An isoleucine, set between a proline and a serine in a surface loop, is the most distinctive residue of the site considered here. The target is methylated-DNA--[protein]-cysteine S-methyltransferase, a DNA repair protein, and the binder is a nanobody. All structures and binding effects described here come from computation, and none is a laboratory measurement.

Target sequence: MSELSIVSLRDKVYELMAQLPEGKVTTYGDLAAMAGYPYAARQVGQIAHGGPISLPWHRLVNAKGGLATGFPDGQESQRQLLKQDGIICDESYRVIDFDERRWRPKL

Starting nanobody: DVQLQASGGGSVQAGGSLRLSCVASQNLSSDALLGWYRQVPGSQRERVALIFRESTFYAGSVEGRFTISRDNAKNSIYLQMNNLKPEDSAVYYCRAYDGRSYWGQGTQVTVSS

Backbone model:
């Protein structure tokens, strides 16, 4: 991706994360697609890694509802943060009722 | 530990205006996610407006009528509410999020027809 595309992707990902409500999750692929770069899910992961602490990165999960293996302080830390939002995960660190929890904002 | 004090609520006739204020006890990070929410008894608290850096976002029901703003020098968040409708009646809460969530205690807005 060009430098301009990376900046555009990052800015749009930040704006989407700011709007992600409590009780919902999103995926790396969904953010990439909503930002206009549908094949850039890996780059979204890199953006999340260095992103502002004020954005709800704990609500970002993989395409199967799985928690991030590289989450700061581990997947159990992410699970506890999601629990505070009312989101329950199973023993394998996957969001329960993932289809229902998956954020689908208006375009 | 940040405390938020909300004010500016009151009673107003439909079509009127109110300006809500929310003052933080400490400096808010320039990267803080700030917002206004409202709740009618018996309903879930709903998001009304958000501000993150230079970007603002609004619920569809208030877009074009409400404006969120911030004043970093005064550690304050504002909600200018114009052309108020009876359905805007609620308790309004400010929120600051910087990795932890801080809520104001709310201010009542009542709009008469």

Residues are numbered sequentially along each chain, without an antibody numbering scheme. On the target, the site joins the loop P52–L55 to a helix bearing Y14, E15, A18 and Q19, followed by L20 and E22 in another loop. The nanobody meets it with all three binding loops (CDR1, CDR2 and CDR3) and with framework residue R47. Each step alters the nanobody and is compared with the working design, the best found up to that point.

## Step 1: G99A

Carrying G99A, the binder is predicted to attach less firmly. G99, in CDR3, only grazes the target's I53 and S54, and with alanine no reliable pose emerges. So faint a contact does not explain the loss, and glycine stays.

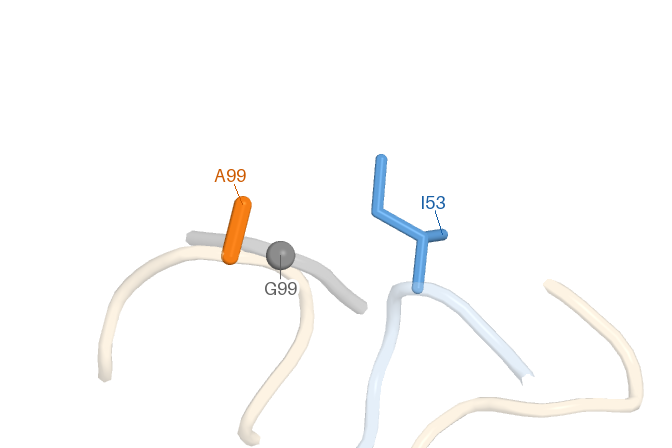
G99A beside target I53, with the old side chain in gray, the new one in orange and target residues in blue. In every panel, a dashed line is a polar contact in that particular model; a bond that most other predictions lack is treated as absent in the text.

## Step 2: R53S/F57L/R95K/Y97P

With R53S/F57L/R95K/Y97P, predicted affinity falls sharply. In the working design, R53 of CDR2 brushes the target's Y14 and P52, while F57 lies against E15 and Q19. In CDR3, R95 forms a salt bridge with target E22 and Y97 rests on S54. The variant cannot be placed with confidence and is dropped. Proline may distort CDR3, but no single substitution can be blamed.

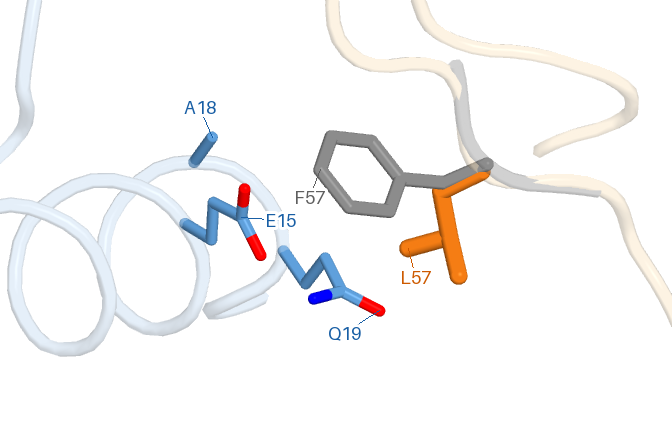
F57L near target E15, A18 and Q19, with the variant laid onto the earlier pose.

## Step 3: R95Y

In this binder, R95Y is expected to reduce binding greatly, and no dependable pose remains. Tyrosine removes a positive charge that sits close to the target's R59, but it also cannot form the salt bridge with E22. The bridge plausibly outweighs the repulsion, and arginine is kept.

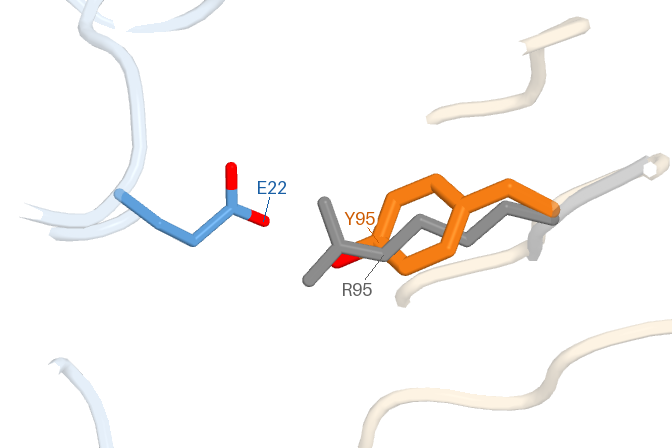
R95Y near target E22, with the variant superimposed on the earlier pose.

## Step 4: F57Y

In this model, F57Y appears to leave the binder far worse at binding the target. F57 lies against E15 and Q19 on the target helix, whereas the tyrosine variant has no well-defined placement. The only addition is a hydroxyl, which may lack room or a hydrogen-bonding partner there. Phenylalanine remains.

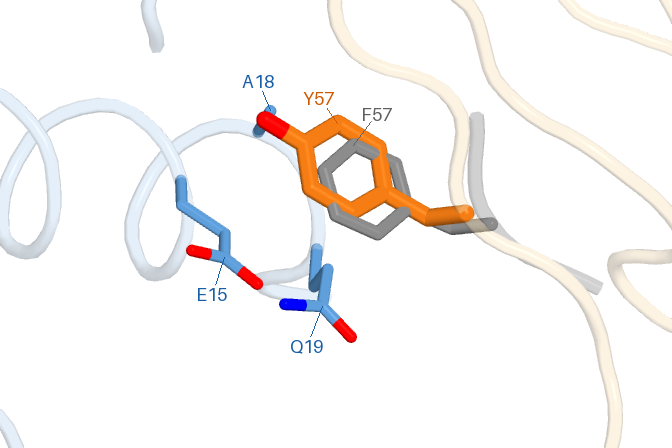
F57Y with target E15, A18 and Q19.

## Step 5: S55K

Carrying S55K, the binder is expected to attach more firmly. Serine at this CDR2 position touches the target's E15 and forms a hydrogen bond with it. Lysine keeps the contact and makes a salt bridge instead, so charge pairing may account for the gain in this setting. S55K enters the working design.

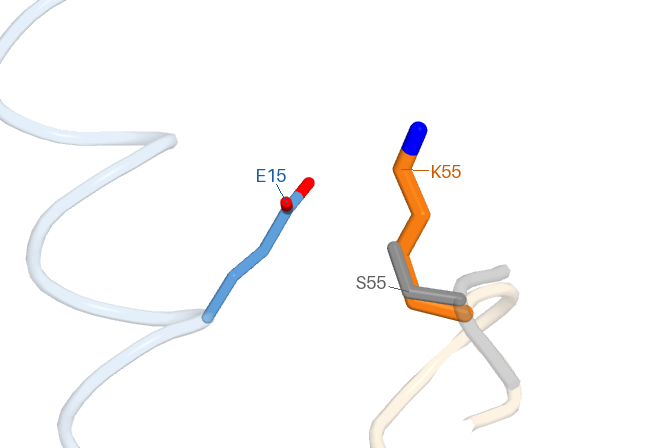
S55K next to target E15.

## Step 6: Y97M

The Y97M variant has a higher predicted affinity and becomes the working design. Before the substitution, the CDR3 tyrosine lies across the target's S54, L55 and P56, whereas methionine hardly reaches S54. Binding is thus predicted to improve as contact shrinks, perhaps because a bulky ring fits awkwardly against this loop.

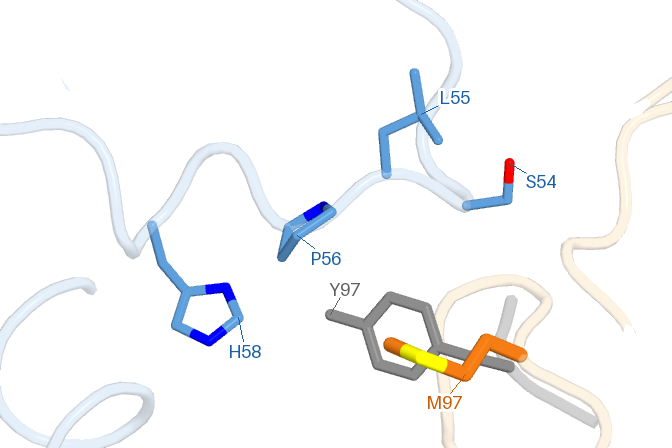
Y97M alongside target S54, L55, P56 and H58.

## Step 7: M97T

In this binder, M97T has little effect on predicted binding. The short, branched threonine sits against the target's S54, which methionine only skims. Closer contact with that serine seems to add nothing, and methionine is retained.

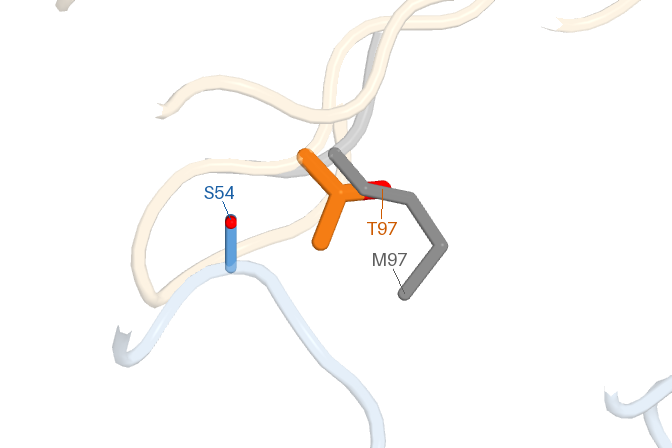
M97T beside target S54.

## Step 8: F52I

In this model, F52I appears to make the nanobody a much poorer binder, with no reliable pose. F52 of CDR2 rests against the target's Y14, P52 and L55, a largely nonpolar patch where helix and loop meet. Isoleucine is also hydrophobic, but it probably lacks the reach and flat face needed to cover this patch. It is not adopted.

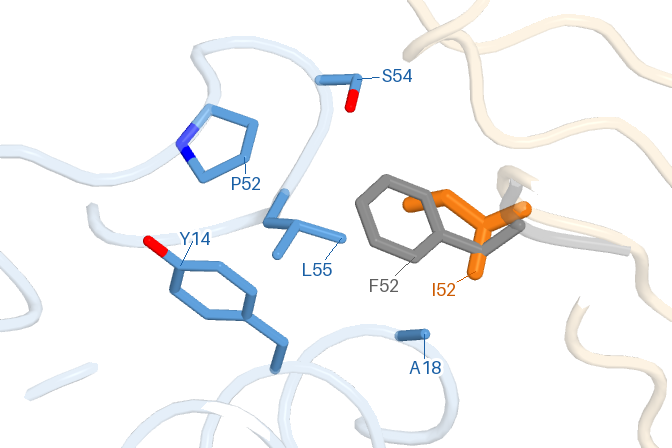
F52I among target Y14, A18, P52, S54 and L55, with the variant laid onto the earlier pose.

## Step 9: E54K/M97T/D98Y/G99E

Carrying E54K/M97T/D98Y/G99E, the binder is predicted to hold the target more firmly, and all four substitutions are carried forward. Binder position 54, in CDR2, makes no lasting contact as either residue, and position 97 only grazes the target's S54 before and after.

The visible difference lies further along CDR3. D98 and G99 scarcely meet the target loop, whereas Y98 and E99 both settle against its I53. Covering that hydrophobic side chain with a ring and the methylene groups of glutamate is a plausible source of the gain, although the credit belongs to the set.

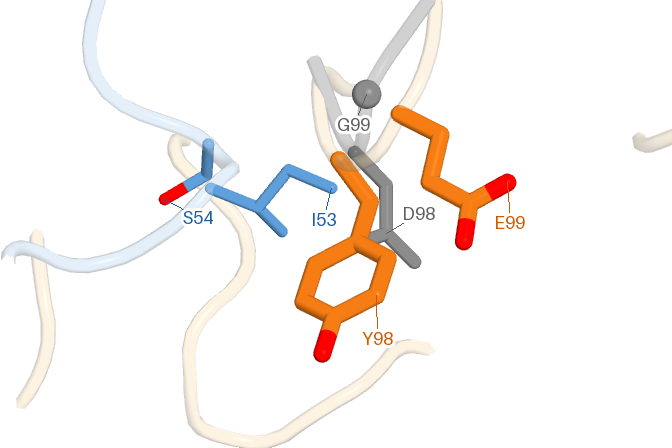
D98Y and G99E with target I53 and S54.

## Step 10: T97F

With T97F, predicted affinity drops far below that of the working design. Phenylalanine presses against the target's S54, which threonine only brushes, and the neighbouring Y98 now contacts S54 too. More contact is again no advantage. Together with step 6, this suggests that an aromatic ring at position 97 crowds the loop, and threonine stays.

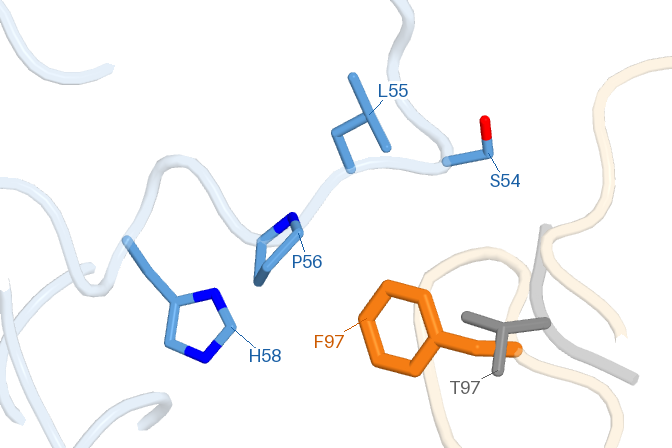
T97F alongside target S54, L55, P56 and H58.

## Step 11: D31N/L33V/F52L/F57L

In this binder, D31N/L33V/F52L/F57L is predicted to weaken binding severely. In CDR1, D31 has a backbone hydrogen bond with the target's S54, and L33 sits on A18. F52 covers target P52 and L55, and F57 covers E15 and Q19. The variant yields no trustworthy pose and is discarded. Shrinking three hydrophobic side chains together may loosen the fit, but their separate effects are unknown.

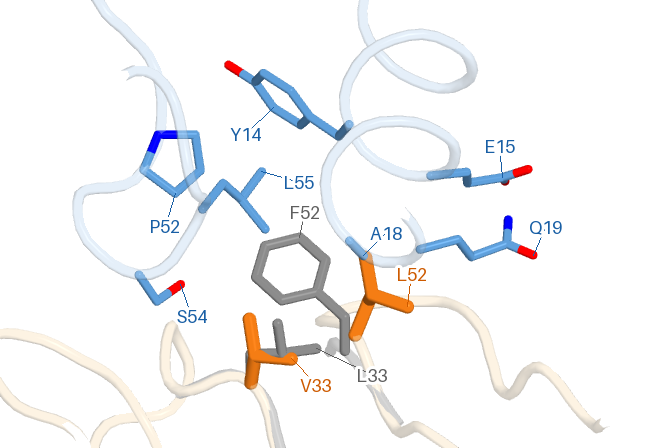
F52L and L33V, overlaid on the earlier pose, with target Y14, E15, A18, Q19, P52, S54 and L55.

## Step 12: L33D

In this model, L33D appears to leave the binder far less able to bind, and its position on the target becomes uncertain. Leucine offers a nonpolar surface to the methyl group of target A18. Aspartate would put a charge there, probably at a high cost in lost hydration. Leucine is kept.

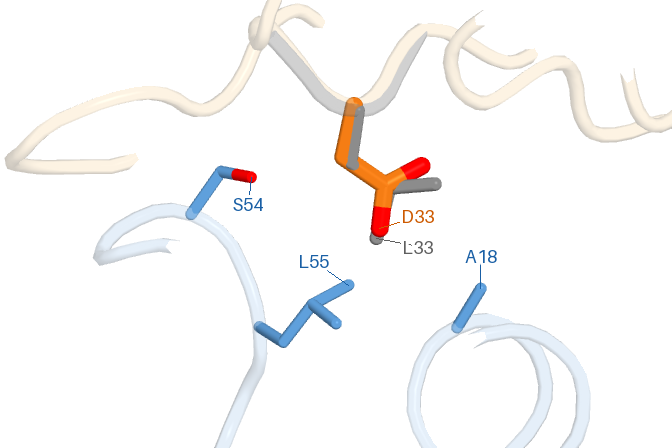
L33D near target A18, S54 and L55, with the variant superimposed on the earlier pose.

## Step 13: L33N/K55S/Y98D/E99G

Carrying L33N/K55S/Y98D/E99G, the binder is expected to attach less firmly. N33 keeps leucine's contact with the target's A18 and adds a hydrogen bond to its backbone. The other three substitutions restore starting residues: S55 trades the salt bridge with target E15 for a hydrogen bond, while D98 and G99 retain only glancing contact with the target loop.

Elsewhere, the binder's D31 gains contact with target P52, and its R53 with Y14. These gains do not compensate, and the set is rejected. Uncovering target I53 may contribute to the loss, but that effect is not isolated.

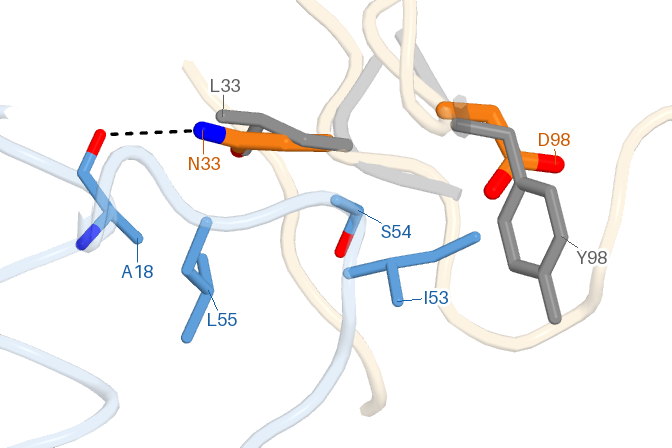
L33N and Y98D with target A18, I53, S54 and L55.

## Step 14: L50G

The L50G variant roughly matches the working design in predicted affinity. Removing this CDR2 side chain ends its contact with the target's Q19, and the surrounding contacts shift. The binder's Y37 forms a hydrogen bond with target E22, R47 forms one with the backbone of A18, and F57 exchanges contact with E15 for A18. These changes may offset the loss, but leucine stays.

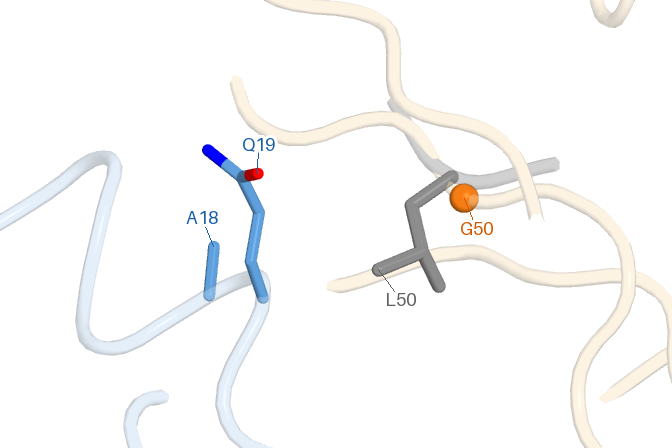
L50G beside target A18 and Q19.

## Step 15: F52W

In this binder, F52W reduces predicted binding. Tryptophan preserves phenylalanine's contacts with the target's P52 and L55, reaches Y14 and forms a hydrogen bond with S54. The added contacts do not explain the decline, though the larger ring may fit with some strain. Phenylalanine, favored over both isoleucine and tryptophan, is retained.

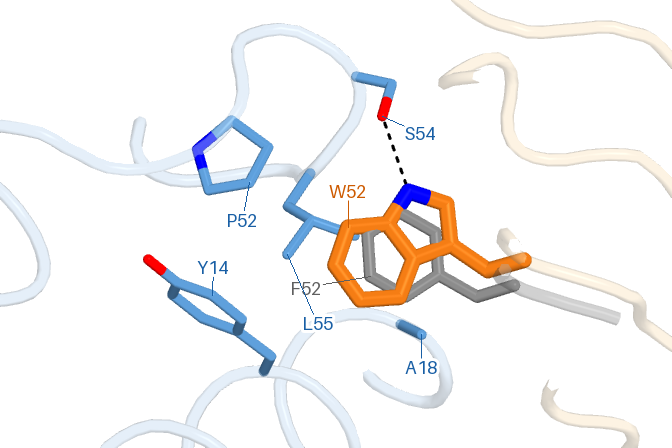
F52W among target Y14, A18, P52, S54 and L55.

## Step 16: L33H

In this model, L33H appears to leave the binder much worse at engaging the target, and no clear pose is found. A rigid, polar ring probably suits the space over target A18 poorly, so leucine remains. Polarity alone need not abolish the pose, since the variant containing N33 keeps one.

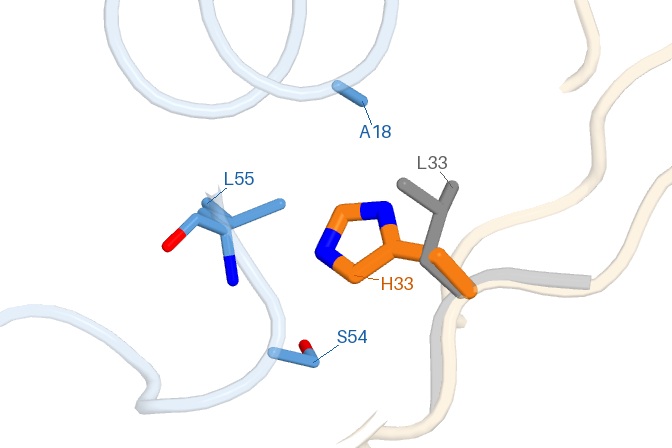
L33H near target A18, S54 and L55, with the variant laid onto the earlier pose.

## Step 17: K55S

Carrying K55S, the binder is predicted to attach about as firmly as before. Serine still touches the target's E15, with a hydrogen bond in place of the salt bridge. Lysine stays, but the advantage seen in step 5 does not recur and may depend on the rest of the binder. By inference, the loss in step 13 owes more to the other three substitutions.

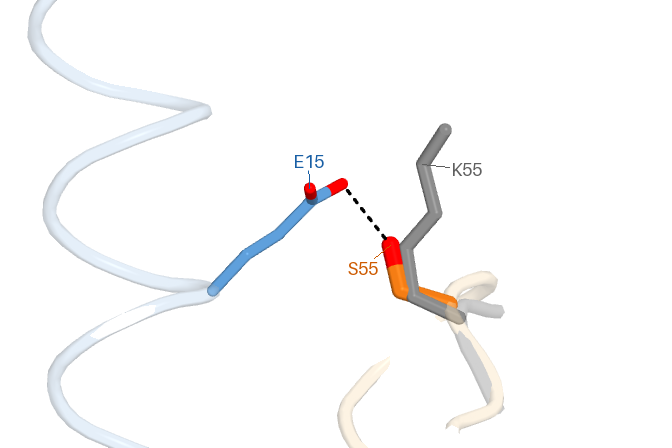
K55S next to target E15.

## Step 18: L50M

With L50M, predicted affinity is essentially unchanged, and leucine is kept. Methionine makes no persistent contact with the target, where leucine rests on Q19. The binder's R47 also stops lying against Q19, but gains hydrogen bonds to the backbone of target A18 and L20, while Y37 gains one to E22. As with glycine, the neighbours seem able to compensate.

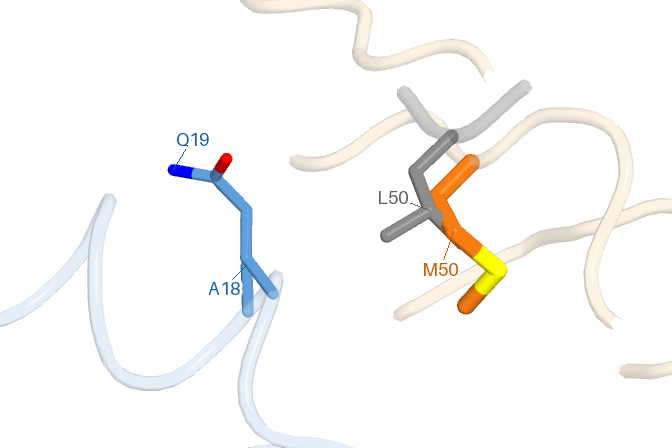
L50M beside target A18 and Q19.

## The resulting design

The best design overall is the one reached in step 9, which differs from the start by E54K/S55K/Y97T/D98Y/G99E. It is predicted to bind far better than the starting nanobody, and its interface is modelled with confidence.

Final nanobody: DVQLQASGGGSVQAGGSLRLSCVASQNLSSDALLGWYRQVPGSQRERVALIFRKKTFYAGSVEGRFTISRDNAKNSIYLQMNNLKPEDSAVYYCRATYERSYWGQGTQVTVSS

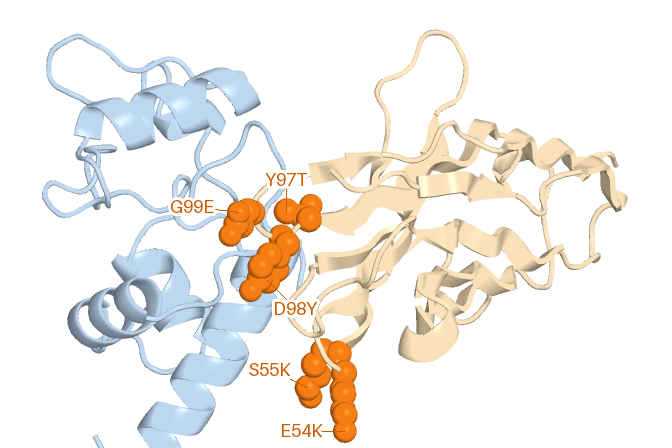
The final complex, with the target in pale blue, the binder in pale orange and side chains that differ from the start as orange spheres.

## What the predictions favor

The predictions favor a closely fitted hydrophobic centre: the binder's F52 on target P52 and L55, F57 on E15 and Q19, and L33 on A18. At the edge, they favor arginine at binder position 95, paired with target E22. Binder position 55 can meet target E15 with lysine or serine, lysine having the advantage in only one of two comparisons. The final pose also includes backbone hydrogen bonds between the binder's D31 and target S54, and between R47 and target Q19, neither of which is tested alone.

In CDR3, the predictions favor a non-aromatic residue such as threonine or methionine at position 97, followed by side chains that cover target I53. Y98 and E99 do this, although their benefit is seen only alongside other substitutions. Binder position 50 is permissive, accepting leucine, methionine or glycine.

The predictions argue against isoleucine or tryptophan at binder position 52, tyrosine at 57 or 95, aspartate or histidine at 33, an aromatic ring at 97, and alanine at 99 in the starting loop. At this site, the modelled fit of a side chain appears to matter more than how much of the target it touches.